Scientist: The target is a plasmid stabilization protein from Sphingomonas, possibly just one domain: MKLVWTGRARTDLDRVWLFLAERDIALADGVTREIQLRCDRLVEFPRIAPTVTRDIRQWSMPNIGYVVTYTIDGDQIRIRRVHHAQEDRERA

The starting antibody Fv is: VH: EVQLVESGGGLVQPGGSLRLSCVASGFTFRRTLNNWVRQAPGKGLEWLSYIMGTGRMIYYADSVKGRFTISRDNAKNSMYLQMNSLRAEDTAVYYCVRITLKRYYDTVSLIFDSWGQGTLVTVSS VL: DIVMTQSPLSLPVTPGEPASISCRSSQSLLDEDYDQLDWYLQKPGQSPQLLIYLASIRDSGVPDRFSGSGSGTDFTLKISRVEAEDVGVYYCMQNYAIQTFGQGTRLEIK

Backbone model:
């Protein structure tokens, strides 16, 4: 399996970093690094996160408050979005 | 008060190398995302590369990938562009550009809010 | 990459008359309720400067004769009455994903 970051997911990660770095650069680096490291593990465990609709999988990281949305397209794991978990709390 | 000052441009032969520098002042450099954008004579703007405040995340446009290397030294408030294997089509004014968040109600936008004056690179025999 | 296409590429205008510049993206720039589309002006001999962000919001200090509109894939910058200082090259840029620019529109006084 090959991990691919979409252009949207990359700019999502840039927004996360800039948002956190306004107050705490070490936190910004720590959070974005944790997101990337967690996503790298999908190469070994592509189906670890549940599907939420169709083929879209949503992997929650409650310790840092972020959620990654990804799809599995053939031999590619495509990271689609990175967003704050609070955005989805009211949907349940 | 925010300033970005490019330097290191000049005349170079095809296949040559050149290193551009950008010195920043008037803001907390390590808290920003910075990039290089170029403009060929009489042409439009082309984004080339950016580097995150701590240097950990770096991206390149396909046109320069493998030939150009972006880096930063936060202790010197500086960003660099190492350009190798230069071609005639690399002739351009090179701008150092800061990316910041601009807030509007419940959303944010990434904007290119500060640009240097540019430094000219000419690749010619 | 998201391709940004501007028209016209050259726009001669009589002072005091309106001007309109079109920008089209190869995909929707709408992110929830906001379009991730900015407009920049590069005046002669100067670096580019931000005019409009989020498709329609003027940056601080930008005159109200400038307005942006559109959503999704089709966007327009309008100048209600062109003045001599409005001369330059206008660029749209998307920041929905990795940023890309339109080709630019050169506004000139005829």
């Amino acid at each position: 399996m090959k991990l691919v970051w979409t252009g949207r997911a990359r700019t999502d990660l840039d927004r996360v970093w800039l948002f956190l770095a306004e107050r705490d650069i070490a936190l910004a680096d720590g959070v974005t690094r944790e997101i990337q490291l967690r996503c790298d593990r999908l190469v070994e465990f592509p189906r670890i996160a549940p599907t939420v609709t169709r083929d879209i999988r949503q992997w929650s990281m409650p310790n840092i408050g972020y959620v990654v949305t990804y799809t599995i397209d053939g031999d590619q794991i495509r990271i689609r979005r990175v967003h704050h978990a609070q955005e989805d709390r009211e949907r349940a | 008060e925010v300033q970005l000052v490019e330097s290191g441009g000049g005349l170079v032969q095809p296949g040559g190398s050149l290193r551009l520098s950008c010195v920043a002042s008037g803001f907390t450099f390590r808290r920003t995302l910075n990039n290089w954008v170029r403009q060929a004579p009489g042409k439009g703007l082309e984004w080339l590369s950016y580097i995150m405040g701590t240097g950990r995340m770096i991206y390149y446009a396909d046109s320069v990938k493998g030939r150009f290397t972006i880096s930063r030294d936060n202790a010197k408030n500086s960003m660099y562009l190492q350009m190798n294997s230069l071609r005639a089509e690399d002739t351009a004014v090179y701008y150092c550009v800061r990316i910041t968040l601009k807030r509007y109600y419940d959303t944010v936008s990434l904007i290119f809010d500060s640009w240097g004056q540019g430094t000219l690179v000419t690749v010619s025999s | 990459d998201i391709v940004m296409t501007q028209s016209p590429l050259s726009l001669p205008v009589t002072p005091g008359e309106p001007a309109s510049i079109s920008c089209r993206s190869s995909q929707s720039l709408l992110d929830e309720d906001y379009d991730q589309l900015d407009w920049y002006l590069q005046k002669p001999g100067q670096s580019p400067q931000l005019l409009i962000y989020l498709a329609s919001i003027r940056d601080s200090g930008v005159p109200d004769r400038f307005s942006g509109s559109g959503s999704g894939t089709d966007f327009t910058l309008k100048i209600s009455r062109v003045e001599a200082e409005d001369v330059g090259v206008y660029y749209c840029m998307q920041n929905y994903a990795i940023q890309t620019f339109g080709q630019g529109t050169r506004l000139e006084i005829k």

Where does it sit?

Colleague: On a largely helical surface, where W17, L18, F19 and I25 lie among charged residues such as R8, D14, R15 and E22. Antibody residues carry VH or VL, numbered sequentially along each chain; unlabelled residues are the target's. Every structure and binding effect here is computed, not measured.

Scientist: The first trial pairs VH L33->F with VH R103->F. The leucine rests against D14 and L18, while the arginine touches F19 and forms a salt bridge with E22. What happens?

Colleague: Predicted affinity hardly moves, so the starting design remains the template, our best so far. VH F33 adds W17, and VH F103 keeps F19 but loses the salt bridge. Gain and loss may cancel.

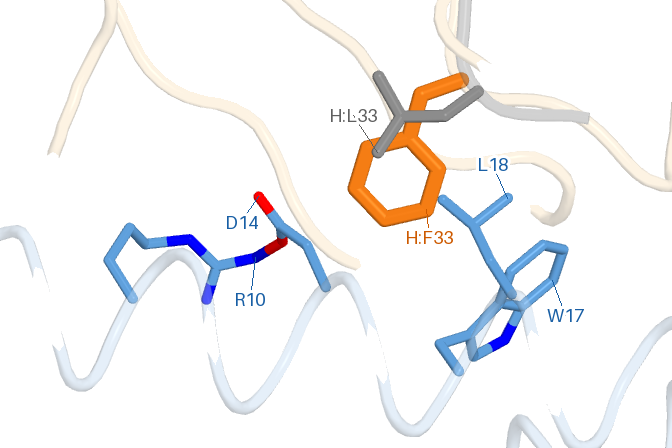
VH L33->F near target D14, W17 and L18, with the old side chain gray, the new orange and target residues blue. These views use one predicted model apiece and draw its polar contacts as dashes; the text follows the consensus of the predictions, so the two can differ.

Scientist: And VH L33->Y with VH G53->A, where the glycine only grazes W17?

Colleague: Predicted affinity is lower. Both new residues meet W17, but VH Y33 leaves L18. Hydrogen bonds from VH R31 to E22's backbone and VH T54 to D29 also disappear. Crowding is plausible, from either mutation.

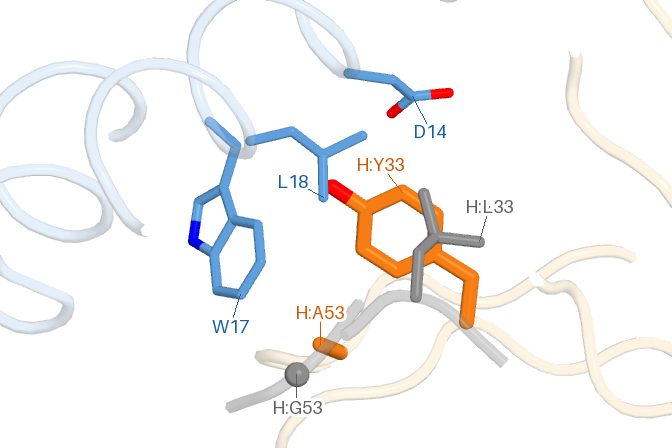
VH L33->Y and VH G53->A beside target D14, W17 and L18.

Scientist: Next, VH L33->P comes with VL D31->E. That aspartate makes a salt bridge with R8.

Colleague: This pair lowers predicted affinity. The proline keeps only D14, and the longer glutamate bridges to R81 instead, though it still touches R8. Losing L18 or shifting the charge pair could be responsible.

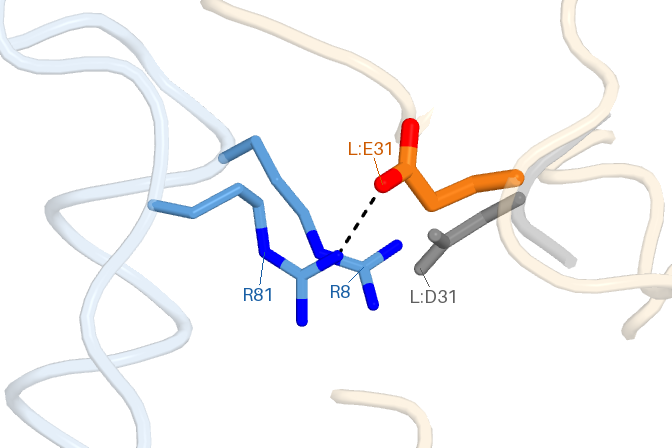
VL D31->E with target R8 and R81, the old binder overlaid on the new pose.

Scientist: What about VH R30->K with VL Y96->S? The arginine lies against I25; the tyrosine leans on R8, its backbone hydrogen-bonding to R8 and T11.

Colleague: Modelled affinity is much the same. Lysine still covers I25, serine hydrogen-bonds to R8, and VL A97's backbone takes up T11. Those replacements may make up for the missing ring.

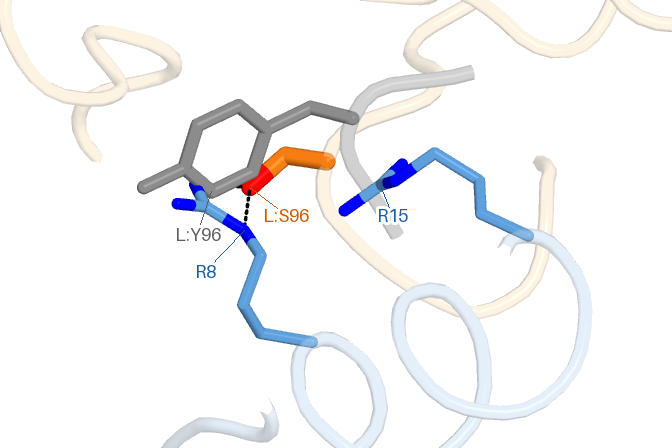
VL Y96->S near target R8 and R15.

Scientist: Now VH G53->F alone, at the glycine skimming W17.

Colleague: The prediction is for lower affinity, even though the ring reaches W17, I25 and D29. Together with the alanine trial, this suggests the loop needs glycine's small size or backbone freedom.

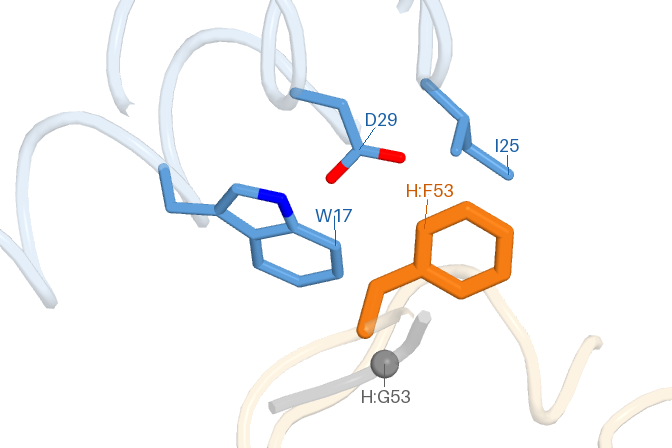
VH G53->F among target W17, I25 and D29.

Scientist: VH Y50 touches D14 and hydrogen-bonds to it. How does VH Y50->K fare?

Colleague: Level with the template in predicted affinity. Lysine forms a salt bridge with D14, and the backbones of VL A97 and VL I98 gain bonds to T11. The carboxylate seems to accept either donor.

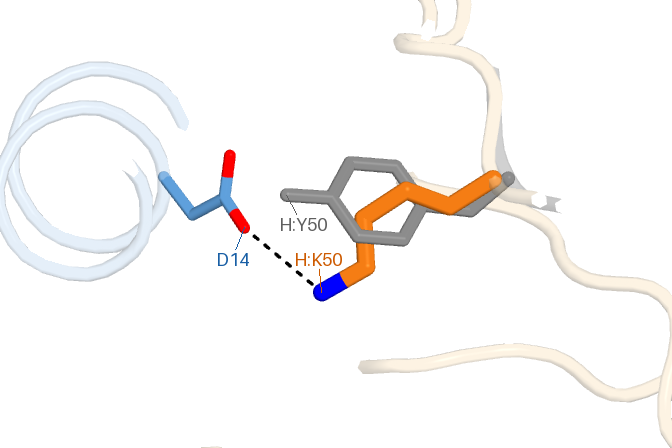
VH Y50->K facing target D14.

Scientist: And VH V108->E, where the valine just brushes R15?

Colleague: No real change in expected affinity. The glutamate only skirts R15 and F19, forming no salt bridge. Elsewhere, VH R56 loses its hydrogen bonds to T32 and Q36, at no apparent cost.

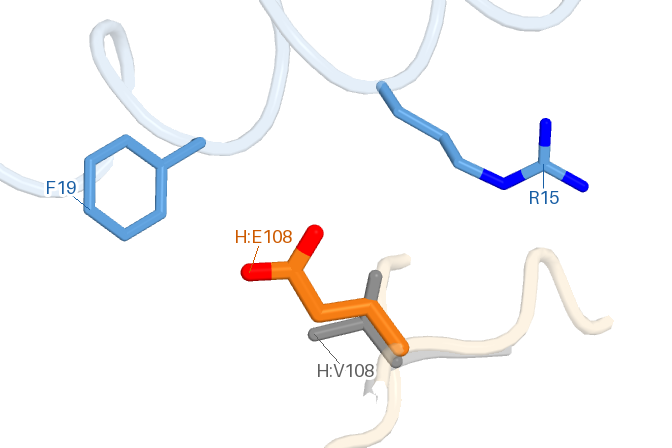
VH V108->E near target R15 and F19.

Scientist: Then VH R56->G with VL D33->G. Besides those bonds, the arginine contacts T32 and R33; the aspartate has no lasting target contact.

Colleague: Predicted affinity is higher, and this becomes the template. VH G56 scarcely reaches Q36 and VL G33 stays clear, while VH L33 gains W17 and VL A97's backbone bonds to T11. Removing a positive charge beside R33 might help, or the glycines might let the loops settle. Neither mutation is tested alone.

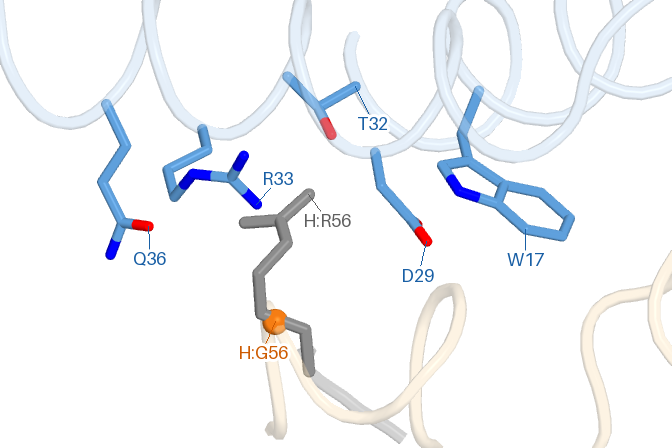
VH R56->G near target D29, T32, R33 and Q36.

Scientist: From there, VH L33->I with VH M52->K? The leucine now meets D14, W17 and L18; the methionine, L13, D14 and W17.

Colleague: Down goes the predicted affinity. Isoleucine keeps the same neighbors, while lysine gains a salt bridge to D14 but leaves L13, and VH M57 loses Q36. Burying a charge may cost more than the bridge repays, though isoleucine's branching could also matter.

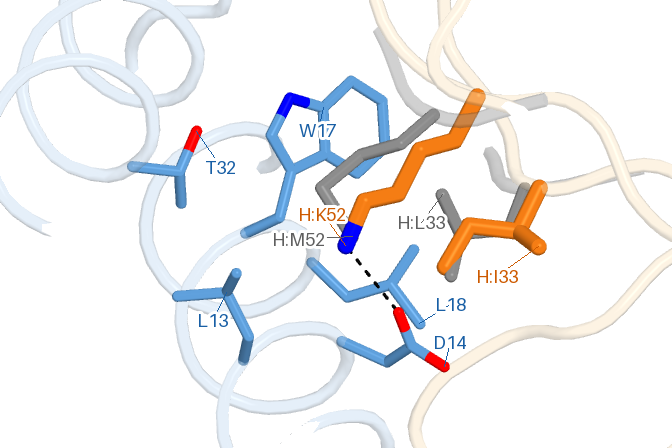
VH L33->I and VH M52->K around target L13, D14, W17 and L18.

Scientist: In this template VL D31 has salt bridges to R8 and R81. What does VL D31->Y do?

Colleague: It gives lower predicted affinity. Tyrosine lies against R8, R15 and R81 but cannot balance their charge. This basic patch probably prefers an acid.

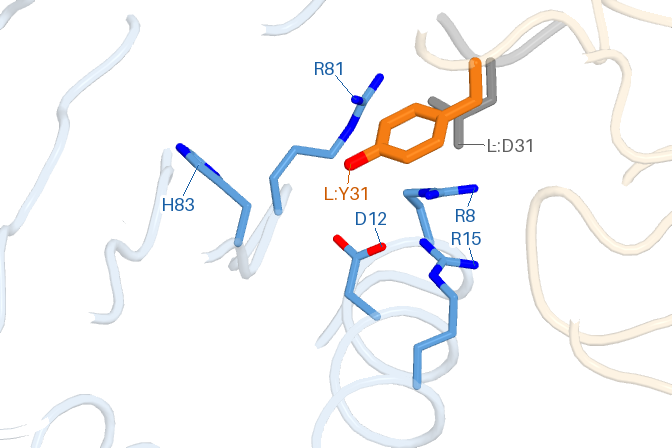
VL D31->Y among target R8, R15 and R81.

Scientist: And VH M57->F, where the methionine sits on L13 and Q36?

Colleague: Affinity is predicted to be lower. The ring keeps those neighbors and adds W5, so the contacts don't account for the drop.

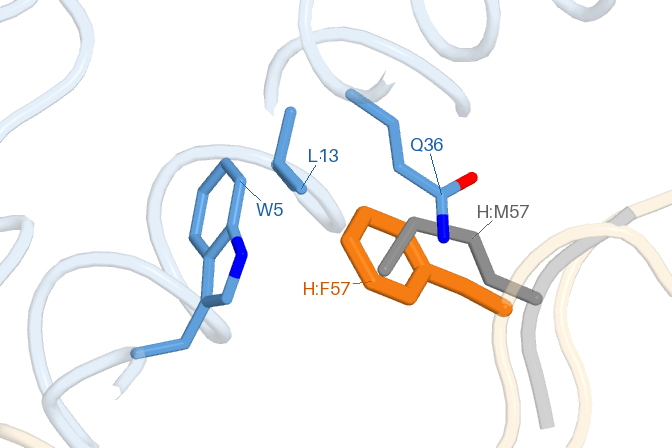
VH M57->F beside target W5, L13 and Q36.

Scientist: Take VH R31->P with VL Y96->W. The arginine touches I25 and hydrogen-bonds to the backbone of A21 and E22. The tyrosine rests on R8, with a backbone bond to it.

Colleague: The pair has lower computed affinity. Tryptophan preserves the R8 contacts, whereas proline keeps only I25. The lost bonds near the helix end are a likely cause, but the larger ring may contribute.

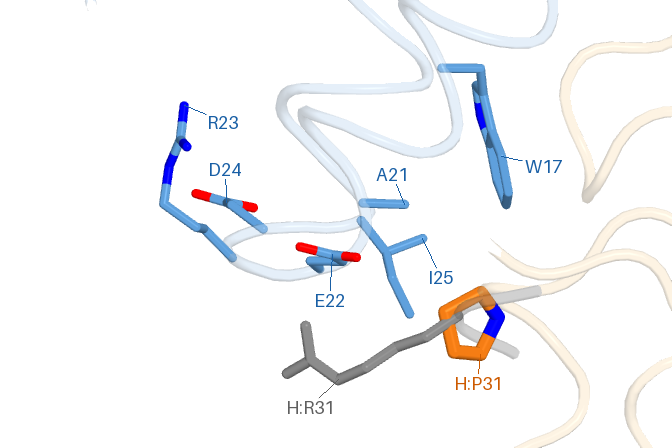
VH R31->P near target A21, E22 and I25.

Scientist: VL Q99 makes no consistent contact with the target. What comes of VL Q99->Y?

Colleague: Higher predicted affinity, making this the new template. The tyrosine hydrogen-bonds to D14, which VH Y50 also engages; its length probably spans a gap that glutamine cannot. VH M57 gains T32 and VL A97 gains R8, while VH L33 lets go of W17 and VL A97 of T11.

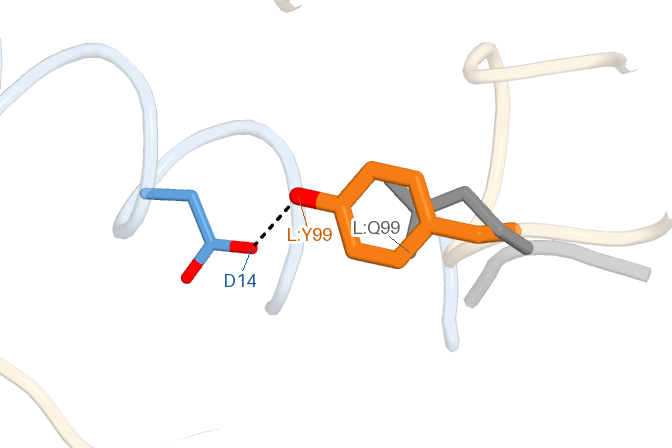
VL Q99->Y and target D14.

Scientist: Next door is VL I98->G. The isoleucine contacts G7 and R10, and its backbone bonds to T11.

Colleague: Predicted affinity holds steady. Glycine keeps the T11 bond and adds a backbone-to-backbone bond with G7, perhaps compensating for the lost packing.

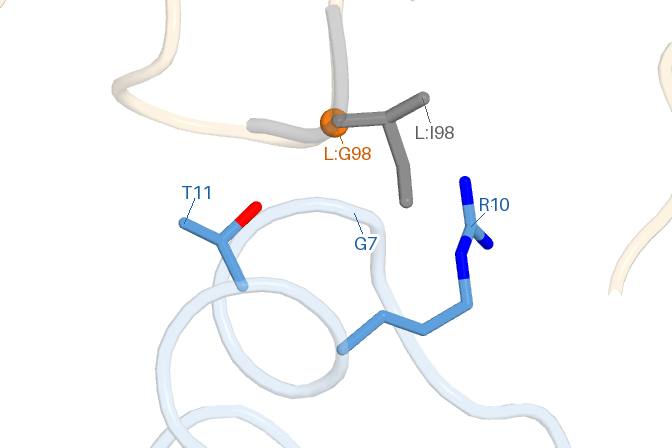
VL I98->G beside target G7, R10 and T11.

Scientist: What about VH M57->F on this template, where the methionine touches L13, T32 and Q36?

Colleague: This time the modelled affinity is about unchanged. The ring has the same neighbors as methionine and doesn't reach W5. Its effect seems to depend on the surrounding pose, but neither trial favors it.

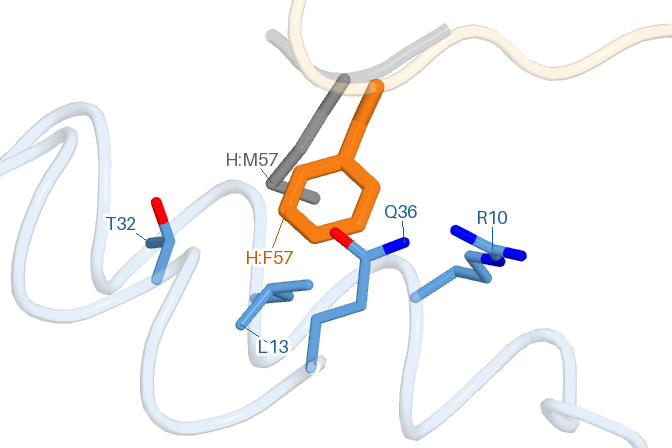
VH M57->F near target L13, T32 and Q36.

Scientist: And VH M52->Q, with the methionine now against D14 and W17?

Colleague: The two come out alike in predicted affinity. Glutamine keeps W17 and trades D14 for a hydrogen bond to D29. A neutral side chain of similar length apparently serves here.

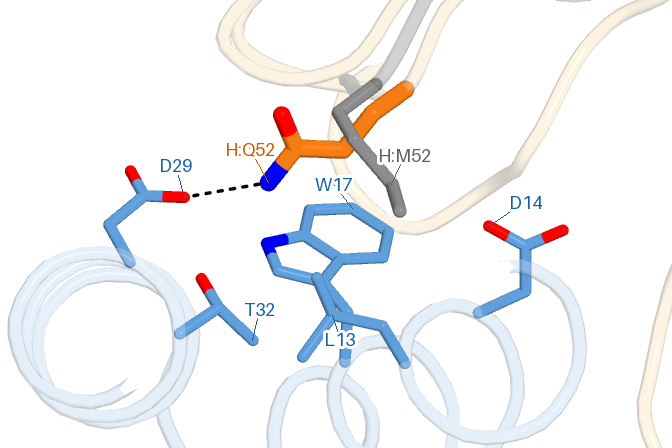
VH M52->Q among target D14, W17 and D29.

Scientist: VH L101 lies across L18 and F19. Does VH L101->I matter?

Colleague: Not appreciably for predicted affinity. Isoleucine covers the same residues, so this hydrophobic patch seems to tolerate either shape.

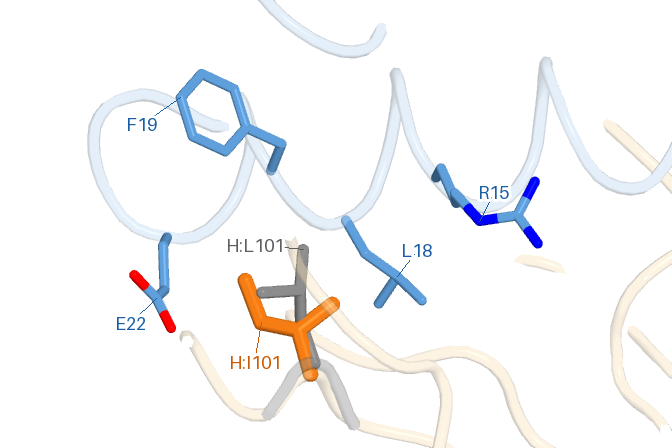
VH L101->I against target L18 and F19.

Scientist: So which design is best overall?

Colleague: The template carrying VH R56->G, VL D33->G and VL Q99->Y. Its predicted affinity is far higher than the starting design's, with moderate confidence in the modelled interface. Its sequence is: VH: EVQLVESGGGLVQPGGSLRLSCVASGFTFRRTLNNWVRQAPGKGLEWLSYIMGTGGMIYYADSVKGRFTISRDNAKNSMYLQMNSLRAEDTAVYYCVRITLKRYYDTVSLIFDSWGQGTLVTVSS VL: DIVMTQSPLSLPVTPGEPASISCRSSQSLLDEGYDQLDWYLQKPGQSPQLLIYLASIRDSGVPDRFSGSGSGTDFTLKISRVEAEDVGVYYCMQNYAIYTFGQGTRLEIK

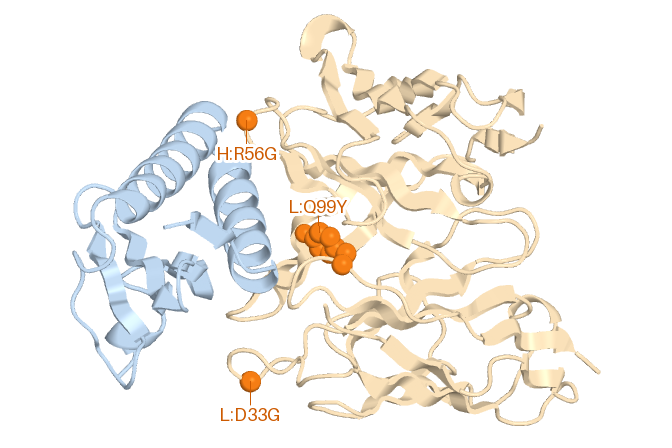
The final complex, target pale blue and binder pale orange, with side chains that differ from the start as orange spheres.

Scientist: What does this target want from a binder?

Colleague: The predictions favor hydrogen-bond donors around D14: tyrosine at VL 99, and tyrosine or lysine at VH 50. They favor aspartate at VL 31 facing R8, and nonpolar cover for L18 and F19 from leucine at VH 33 and leucine or isoleucine at VH 101. Methionine or glutamine at VH 52 suits W17, and methionine at VH 57 suits L13. VH R31 near A21 looks worth keeping, as do the backbone bonds from VL CDR3 to R8, T11 and R15.

Glycine is favored at VH 53, and the glycines at VH 56 and VL 33 are supported as a pair. Avoid bulk at VH 53 and swapping the acid at VL 31 for a ring. Be wary of lysine at VH 52 and proline at VH 31 or VH 33, though these appear only alongside other mutations. Touching more of the target does not by itself raise predicted affinity.